Engineer: The target is LptC, the periplasmic protein of the LPS export ABC transporter, from Bacteroidota: MRKLVFLVCIAFSCTEEKDAQKGNMDYNGPVLEADNINVIHSDSGYVKIRMSTAKQLRYASGEEVYPKPVYVTFLDKNGVEYSRLRGDSARYIKGENLYVMRGNVLINNTKENQSLATDELFWNPTTRKIYSEKKVDIKTPRENFTALGGMEAEQDFSKYTLRRSRGTVVVDSIRTIVDTTSN

The starting design is a 69-residue minibinder: NNPAVRIFSMLPPEERERVKPYLRKLLAMVERMKERLRSGEIPMSPSARMRMRVRLYRIRERIEELLAV

Co-folded model of the target and the binder:
Amino acid sequence: MRKLVFLVCIAFSCTEEKDAQKGNMDYNGPVLEADNINVIHSDSGYVKIRMSTAKQLRYASGEEVYPKPVYVTFLDKNGVEYSRLRGDSARYIKGENLYVMRGNVLINNTKENQSLATDELFWNPTTRKIYSEKKVDIKTPRENFTALGGMEAEQDFSKYTLRRSRGTVVVDSIRTIVDTTSN
Amino acid sequence: NNPAVRIFSMLPPEERERVKPYLRKLLAMVERMKERLRSGEIPMSPSARMRMRVRLYRIRERIEELLAV
Repeated sequence: MRKLVFLVCIAFSCTEEKDAQKGNMDYNGPVLEADNINVIHSDSGYVKIRMSTAKQLRYASGEEVYPKPVYVTFLDKNGVEYSRLRGDSARYIKGENLYVMRGNVLINNTKENQSLATDELFWNPTTRKIYSEKKVDIKTPRENFTALGGMEAEQDFSKYTLRRSRGTVVVDSIRTIVDTTSN
Repeated sequence: NNPAVRIFSMLPPEERERVKPYLRKLLAMVERMKERLRSGEIPMSPSARMRMRVRLYRIRERIEELLAV
């Protein structure tokens, strides 16, 4: 049992103390609080994700809030890191099976030396897809461009679609400027 | 940052309370649409489904922010 949640509830009540509040309080604060979280998510006997953050709050709805920076490492089935993700904060939306990350969201594909930067990113770990409607800045060894309308991608970045992208490609390699207005 | 929340918070409390029941009705409608989308009842591409889920989440966030005022 995590006693820290009960302390947060007491502190929350103290900071919101009003006479009317005591007799008719509908508590909407966290039911659990944990500090210095390190989570390993495994599938089929292999570690697939490592996540760390300084604070996790869990609510009665099953939603989780990560008000401090979150760092995620993605591993392939051989235990080799292929990507890192960080954001200033995150929230887990249980009913949607979605994480939303906000603030200085950075994705680094450590194998291909590619990086993506955006202000907001949605991640569904079940479908293994990521999504953003915010501007995404992309850097690769050979090209820099901006997707003004956001992106969709596989979690391992094996495939991604960019919306309203602009940039310069220096080599004869594959260009990934894709318009998704068909939807 | 939401200018609508700031403007709403400047209204007299009785005006805010008059509006909140409509916000709760809208929230219920959003939740019903989210369930229909989750169930697969509405035929659409996986890409379109993700966009709708994200947009419904943002609408829910806005409504909840207003209700918290």

What is the site like?

Analyst: It is mostly strands, where the target's I93, L98, V100, F122 and Y131 lie among charged residues such as E96, R102 and E133. The starting design has no reliable pose on it. All structures and binding outcomes here are computational estimates, not measurements.

Engineer: What do R53→Y, V54→N and R60→Y together do to affinity?

Analyst: They lower predicted affinity. All three sit in the binder's third helix. Neither design docks convincingly, so contacts cannot explain the loss. The start remains the parent, the best design so far.

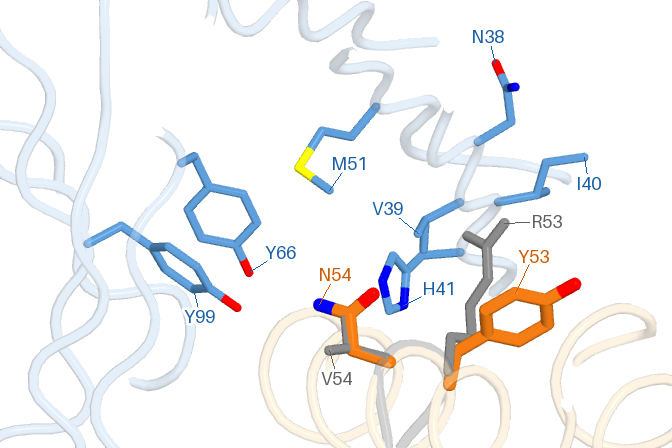
V54→N and R53→Y near target I40, Y66 and Y99, with the parent laid onto the candidate's pose, old side chains gray, new ones orange and target residues blue. In every panel, a dashed line is a polar contact in that particular model; only those that persist from model to model count as bonds in the text.

Engineer: What's the likely effect of R60→M with E61→D?

Analyst: Likely a loss in binding. The third helix gives up a positive charge and shortens an acidic side chain, still with no dependable pose to interpret.

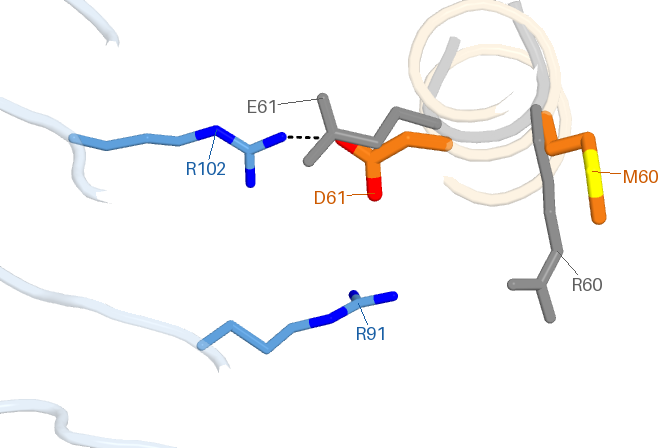
E61→D and R60→M near target R91 and R102, in the candidate's pose.

Engineer: What's the effect of V54→A alone?

Analyst: Negative, by prediction. Trimming two methyl groups leaves the binder's placement uncertain, and the cause is unclear.

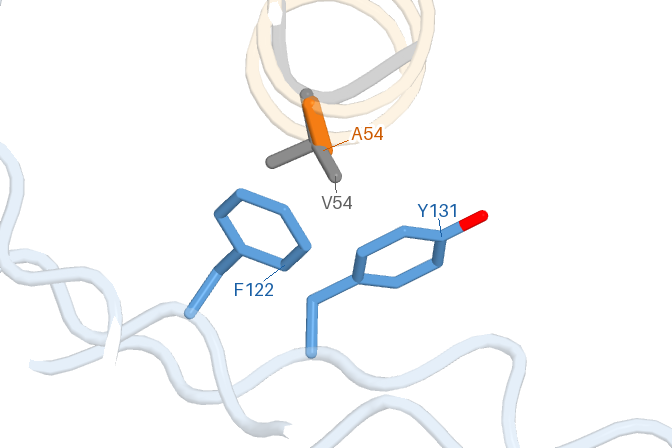
V54→A near target F122 and Y131, in the candidate's pose.

Engineer: Is the candidate with V54→L, R58→F and E61→M tighter or looser than the parent?

Analyst: Looser, as modelled. The third helix gains hydrophobic bulk without finding a definite position on the target.

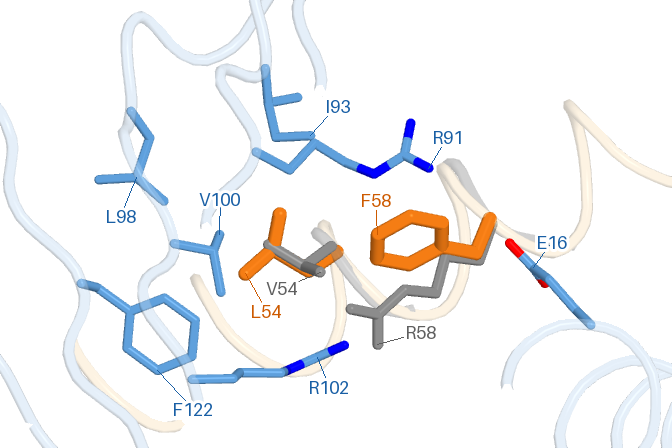
R58→F and V54→L near target I93, V100 and F122, in the candidate's pose.

Engineer: What do R58→K and E61→L do to affinity?

Analyst: Nothing meaningful; predicted affinity holds steady. A pose does emerge, with binder K58 forming salt bridges to target E120 and E133 and resting against F122, while binder L61 grazes target R102. The start stays the parent.

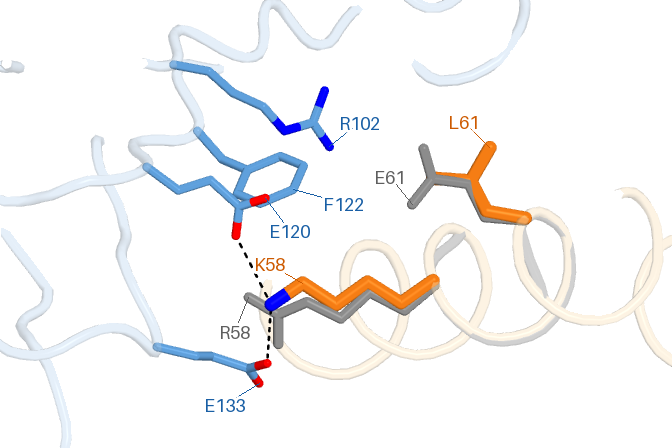
R58→K and E61→L near target R102, E120, F122 and E133, in the candidate's pose.

Engineer: What's the likely effect of M50→L, R53→F and I59→A?

Analyst: Likely a gain in binding. The third helix now has a defined seat: its L50 lies against target L98 and Y131, and its F53 against target I93, E96 and L98. Binder A59 makes no lasting contact. Covering hydrophobic strand residues plausibly helps, though no single edit can take the credit. This candidate becomes the parent.

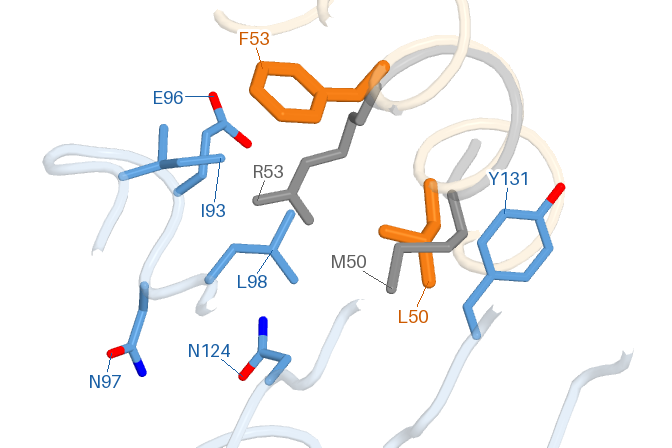
R53→F and M50→L near target I93, E96, L98 and Y131.

Engineer: How would you sum up V54→L with E61→Q?

Analyst: Strongly negative for predicted binding. In the parent, V54 nestles against target F122 and Y131, and E61 forms a salt bridge with target R102. Leucine may crowd the rings, and glutamine lacks the charge for that bridge. Either could explain why the pose becomes uncertain.

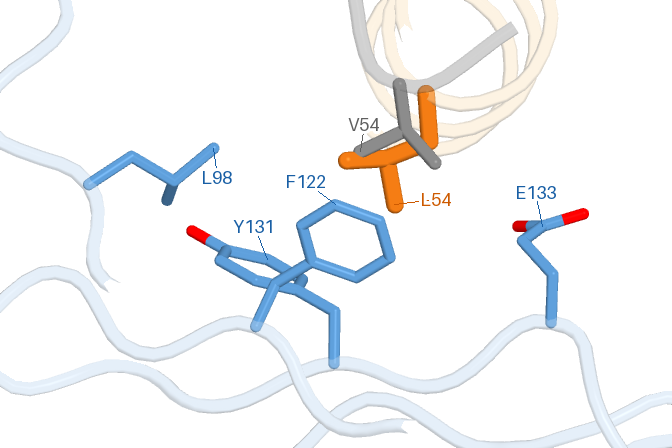
V54→L near target L98, F122, Y131 and E133.

Engineer: Is the Y57→R candidate tighter or looser?

Analyst: Much looser, by prediction, with no reliable pose. The parent's Y57 lies across target I93, V100 and F122. Arginine probably covers that hydrophobic patch poorly, and it brings positive charge near target R91 and R102. Here one edit accounts for the whole loss.

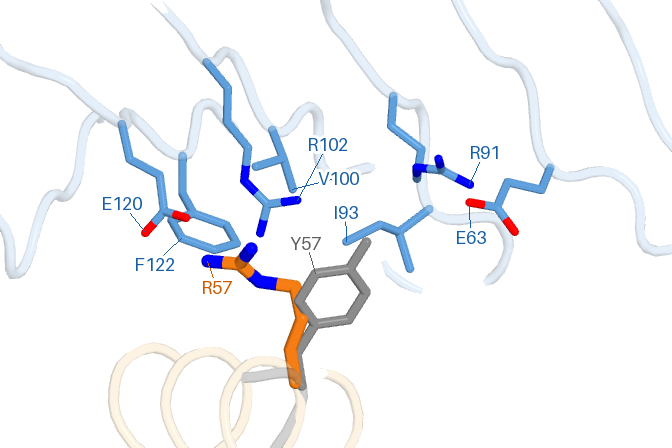
Y57→R near target R91, I93, V100, R102 and F122, in the parent's pose.

Engineer: What does V54→A do to affinity on this parent?

Analyst: It raises computed affinity and is carried forward. Alanine still touches target F122 and Y131, but the pose shifts. Binder P46 picks up target T127 and K129, and binder L50 trades target L98 for K129. Binder S47 loses its hydrogen bond to target E152, and binder R49 its salt bridge to target E96.

A smaller side chain may let the helix settle better against the rings. The same edit is unfavorable in the starting design, so its benefit seems to depend on the helix already being seated.

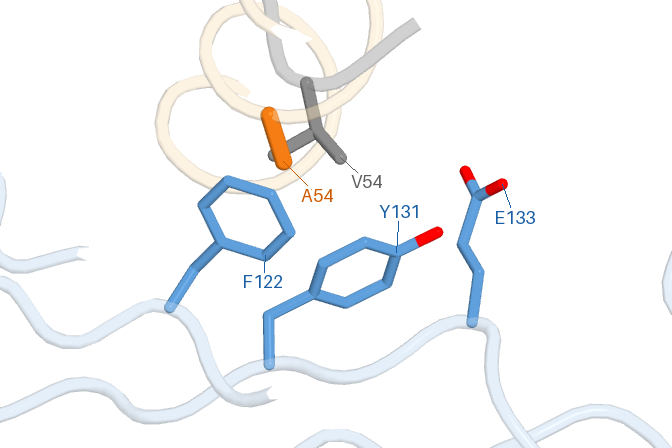
V54→A near target F122, Y131 and E133.

Engineer: What's the likely effect of A54→F with E61→Y?

Analyst: Likely a large loss in binding. No convincing pose remains. Phenylalanine may not fit where alanine meets target F122 and Y131, and tyrosine cannot keep the salt bridge to target R102. The two effects cannot be separated.

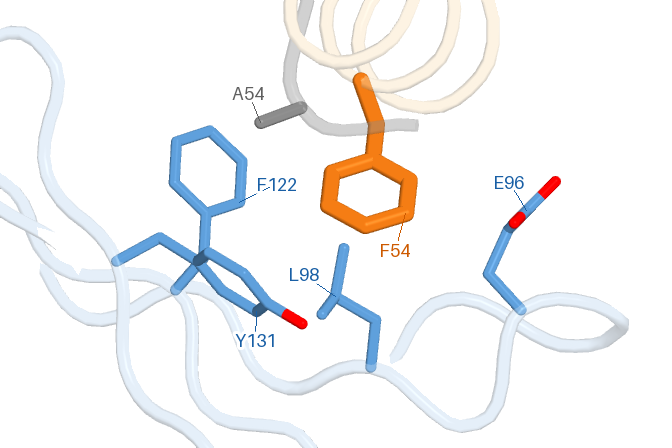
A54→F near target L98, F122 and Y131.

Engineer: What's the effect of R58→K and E61→L on the current parent?

Analyst: Negative, as computed. Binder R58 pairs with both target E120 and E133, whereas lysine, in a shifted pose, keeps only the E120 bridge and leans on target F122. Both sit near the like charge of target K134. Binder L61 merely brushes target R102. This pair is neutral on the starting design, but here it removes established salt bridges, which probably explains the cost.

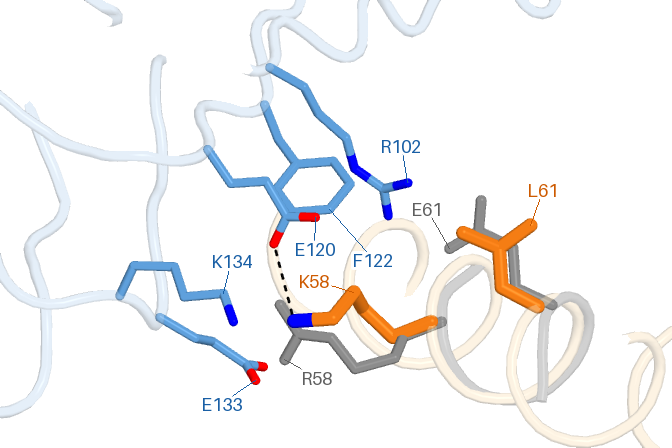
R58→K and E61→L near target R102, E120, F122, E133 and K134.

Engineer: Do S47→M, A54→L and Y57→D make a tighter or a looser binder?

Analyst: A far looser one is predicted, without a clear pose. The parent's S47 only skims target K129 and E152, so the likelier causes are leucine's bulk against target F122 and Y131, and aspartate's charge on the hydrophobic patch that binder Y57 covers.

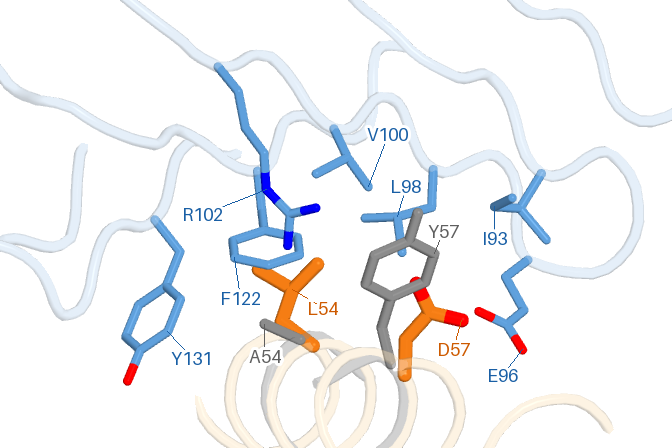
Y57→D and A54→L near target I93, V100, F122 and Y131, in the parent's pose.

Engineer: What do K34→R, L50→M and A54→V do to affinity?

Analyst: They lower modelled affinity. Binder R34, in the second helix, keeps lysine's salt bridge to target E96. Binder M50 retains target Y131 but swaps K129 and I130 for L98, and binder V54 adds contact with target E133. Binder P46 leaves target T127 and K129.

Binder S47 regains its hydrogen bond to target E152, and binder R60 pairs with target E63, yet these do not compensate. The edits appear to partly undo the shift that comes with alanine.

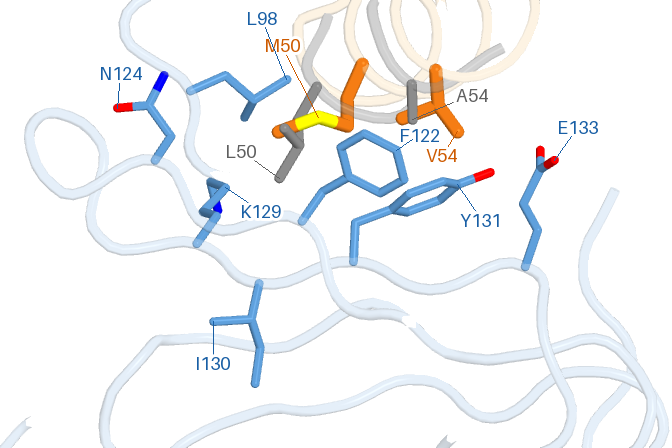
L50→M and A54→V near target L98, F122, K129 and Y131.

Engineer: What's the likely effect of L26→A with K34→R?

Analyst: Likely a gain in binding, making this the new parent. Both are in the second helix. Position 26 has no persistent target contact as either residue, and position 34 pairs with target E96 either way. Arginine might offer better hydrogen-bond geometry, or alanine might adjust the binder's own packing, but the contacts don't reveal why.

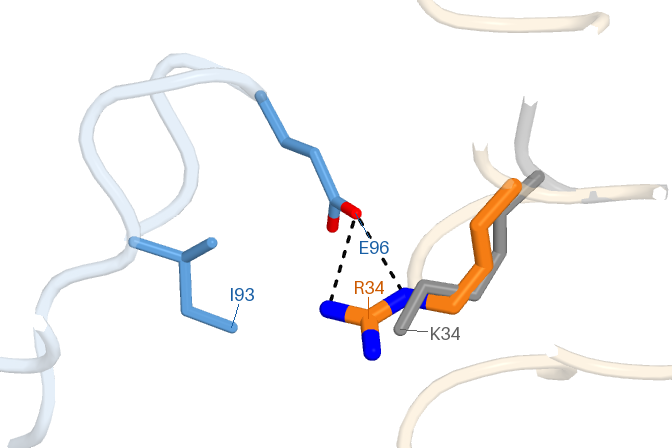
K34→R near target I93 and E96.

Engineer: And I7→E?

Analyst: Neutral, by prediction. Neither side chain at this first-helix position engages the target, so the added charge has no evident partner there. The parent stays.

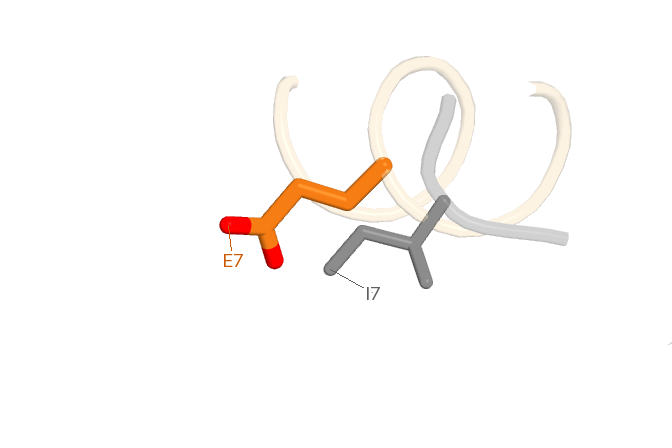
I7→E, with no target residue close enough to draw.

Engineer: Is the candidate with N1→S, Y22→A and E64→Q tighter or looser?

Analyst: Neither; expected affinity about matches the parent's. These positions, in the opening loop, second helix and third helix, hold no steady contact with the target before or after. The edits are not kept.

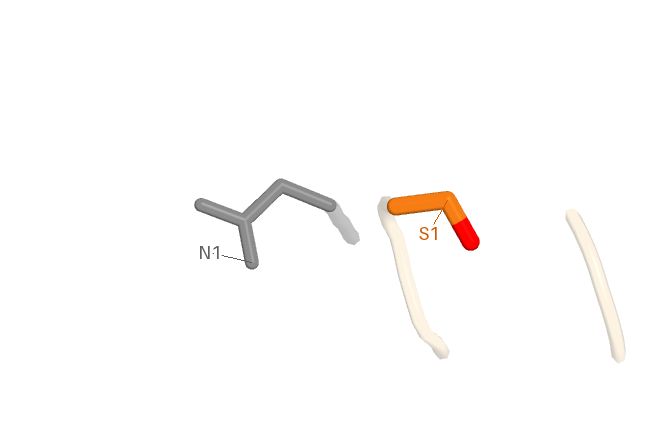
N1→S, with no target residue close enough to draw.

Engineer: What do S47→K and R55→M do to affinity?

Analyst: They sharply lower predicted affinity. The parent's R55 hydrogen-bonds to target Y131 and pairs with E133, despite the target's R163 nearby. Methionine keeps neither link. The binder adopts a different pose, with position 47 grazing target E63 instead of K129 and E152. Losing the arginine is a plausible cause, though the new lysine could also be repelled by target K129.

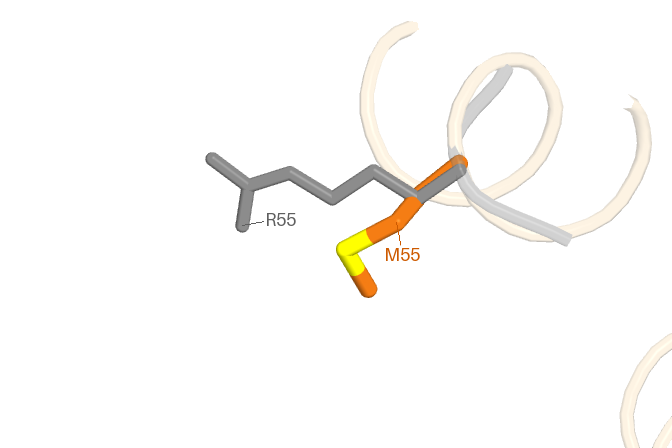
R55→M in the candidate's pose, with no target residue close enough to draw.

Engineer: Which design is best overall?

Analyst: The one carrying L26→A, K34→R, M50→L, R53→F, V54→A and I59→A. It has a confidently modelled interface and is predicted to bind far better than the start: NNPAVRIFSMLPPEERERVKPYLRKALAMVERMRERLRSGEIPMSPSARLRMFARLYRARERIEELLAV

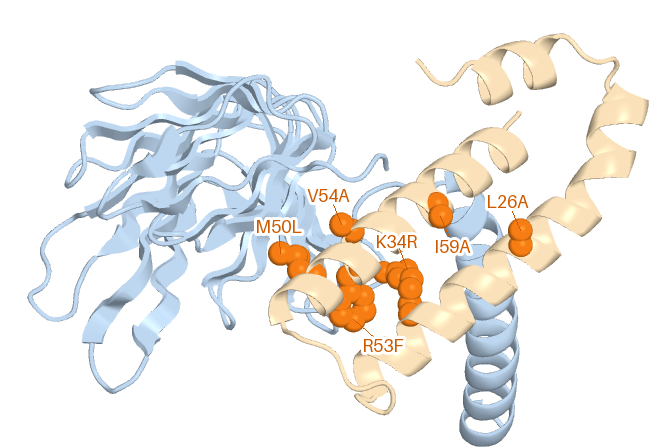
The final complex, with the target pale blue, the binder pale orange and side chains that differ from the start as orange spheres.

Engineer: So what does this target want from a binder?

Analyst: The predictions favor a helix laid on the strands with a hydrophobic center. Binder L50 covers target F122, K129, I130 and Y131, with binder P46 beside it on target T127 and K129. Binder F53 rests on target E96, and the aromatic binder Y57 spans target I93, V100 and F122. Once the helix is seated, position 54 does best with a small alanine against target F122 and Y131.

Around that center they favor complementary charges: binder R34 and R38 for target E96, binder R51 for target E152, binder R55 and R58 for target E133, binder R60 for target E63, and binder E61 for target R102.

They disfavor charge at binder position 57. Bulk at 54 and replacing R55, R58 or E61 also look best avoided, though that evidence comes from combined edits.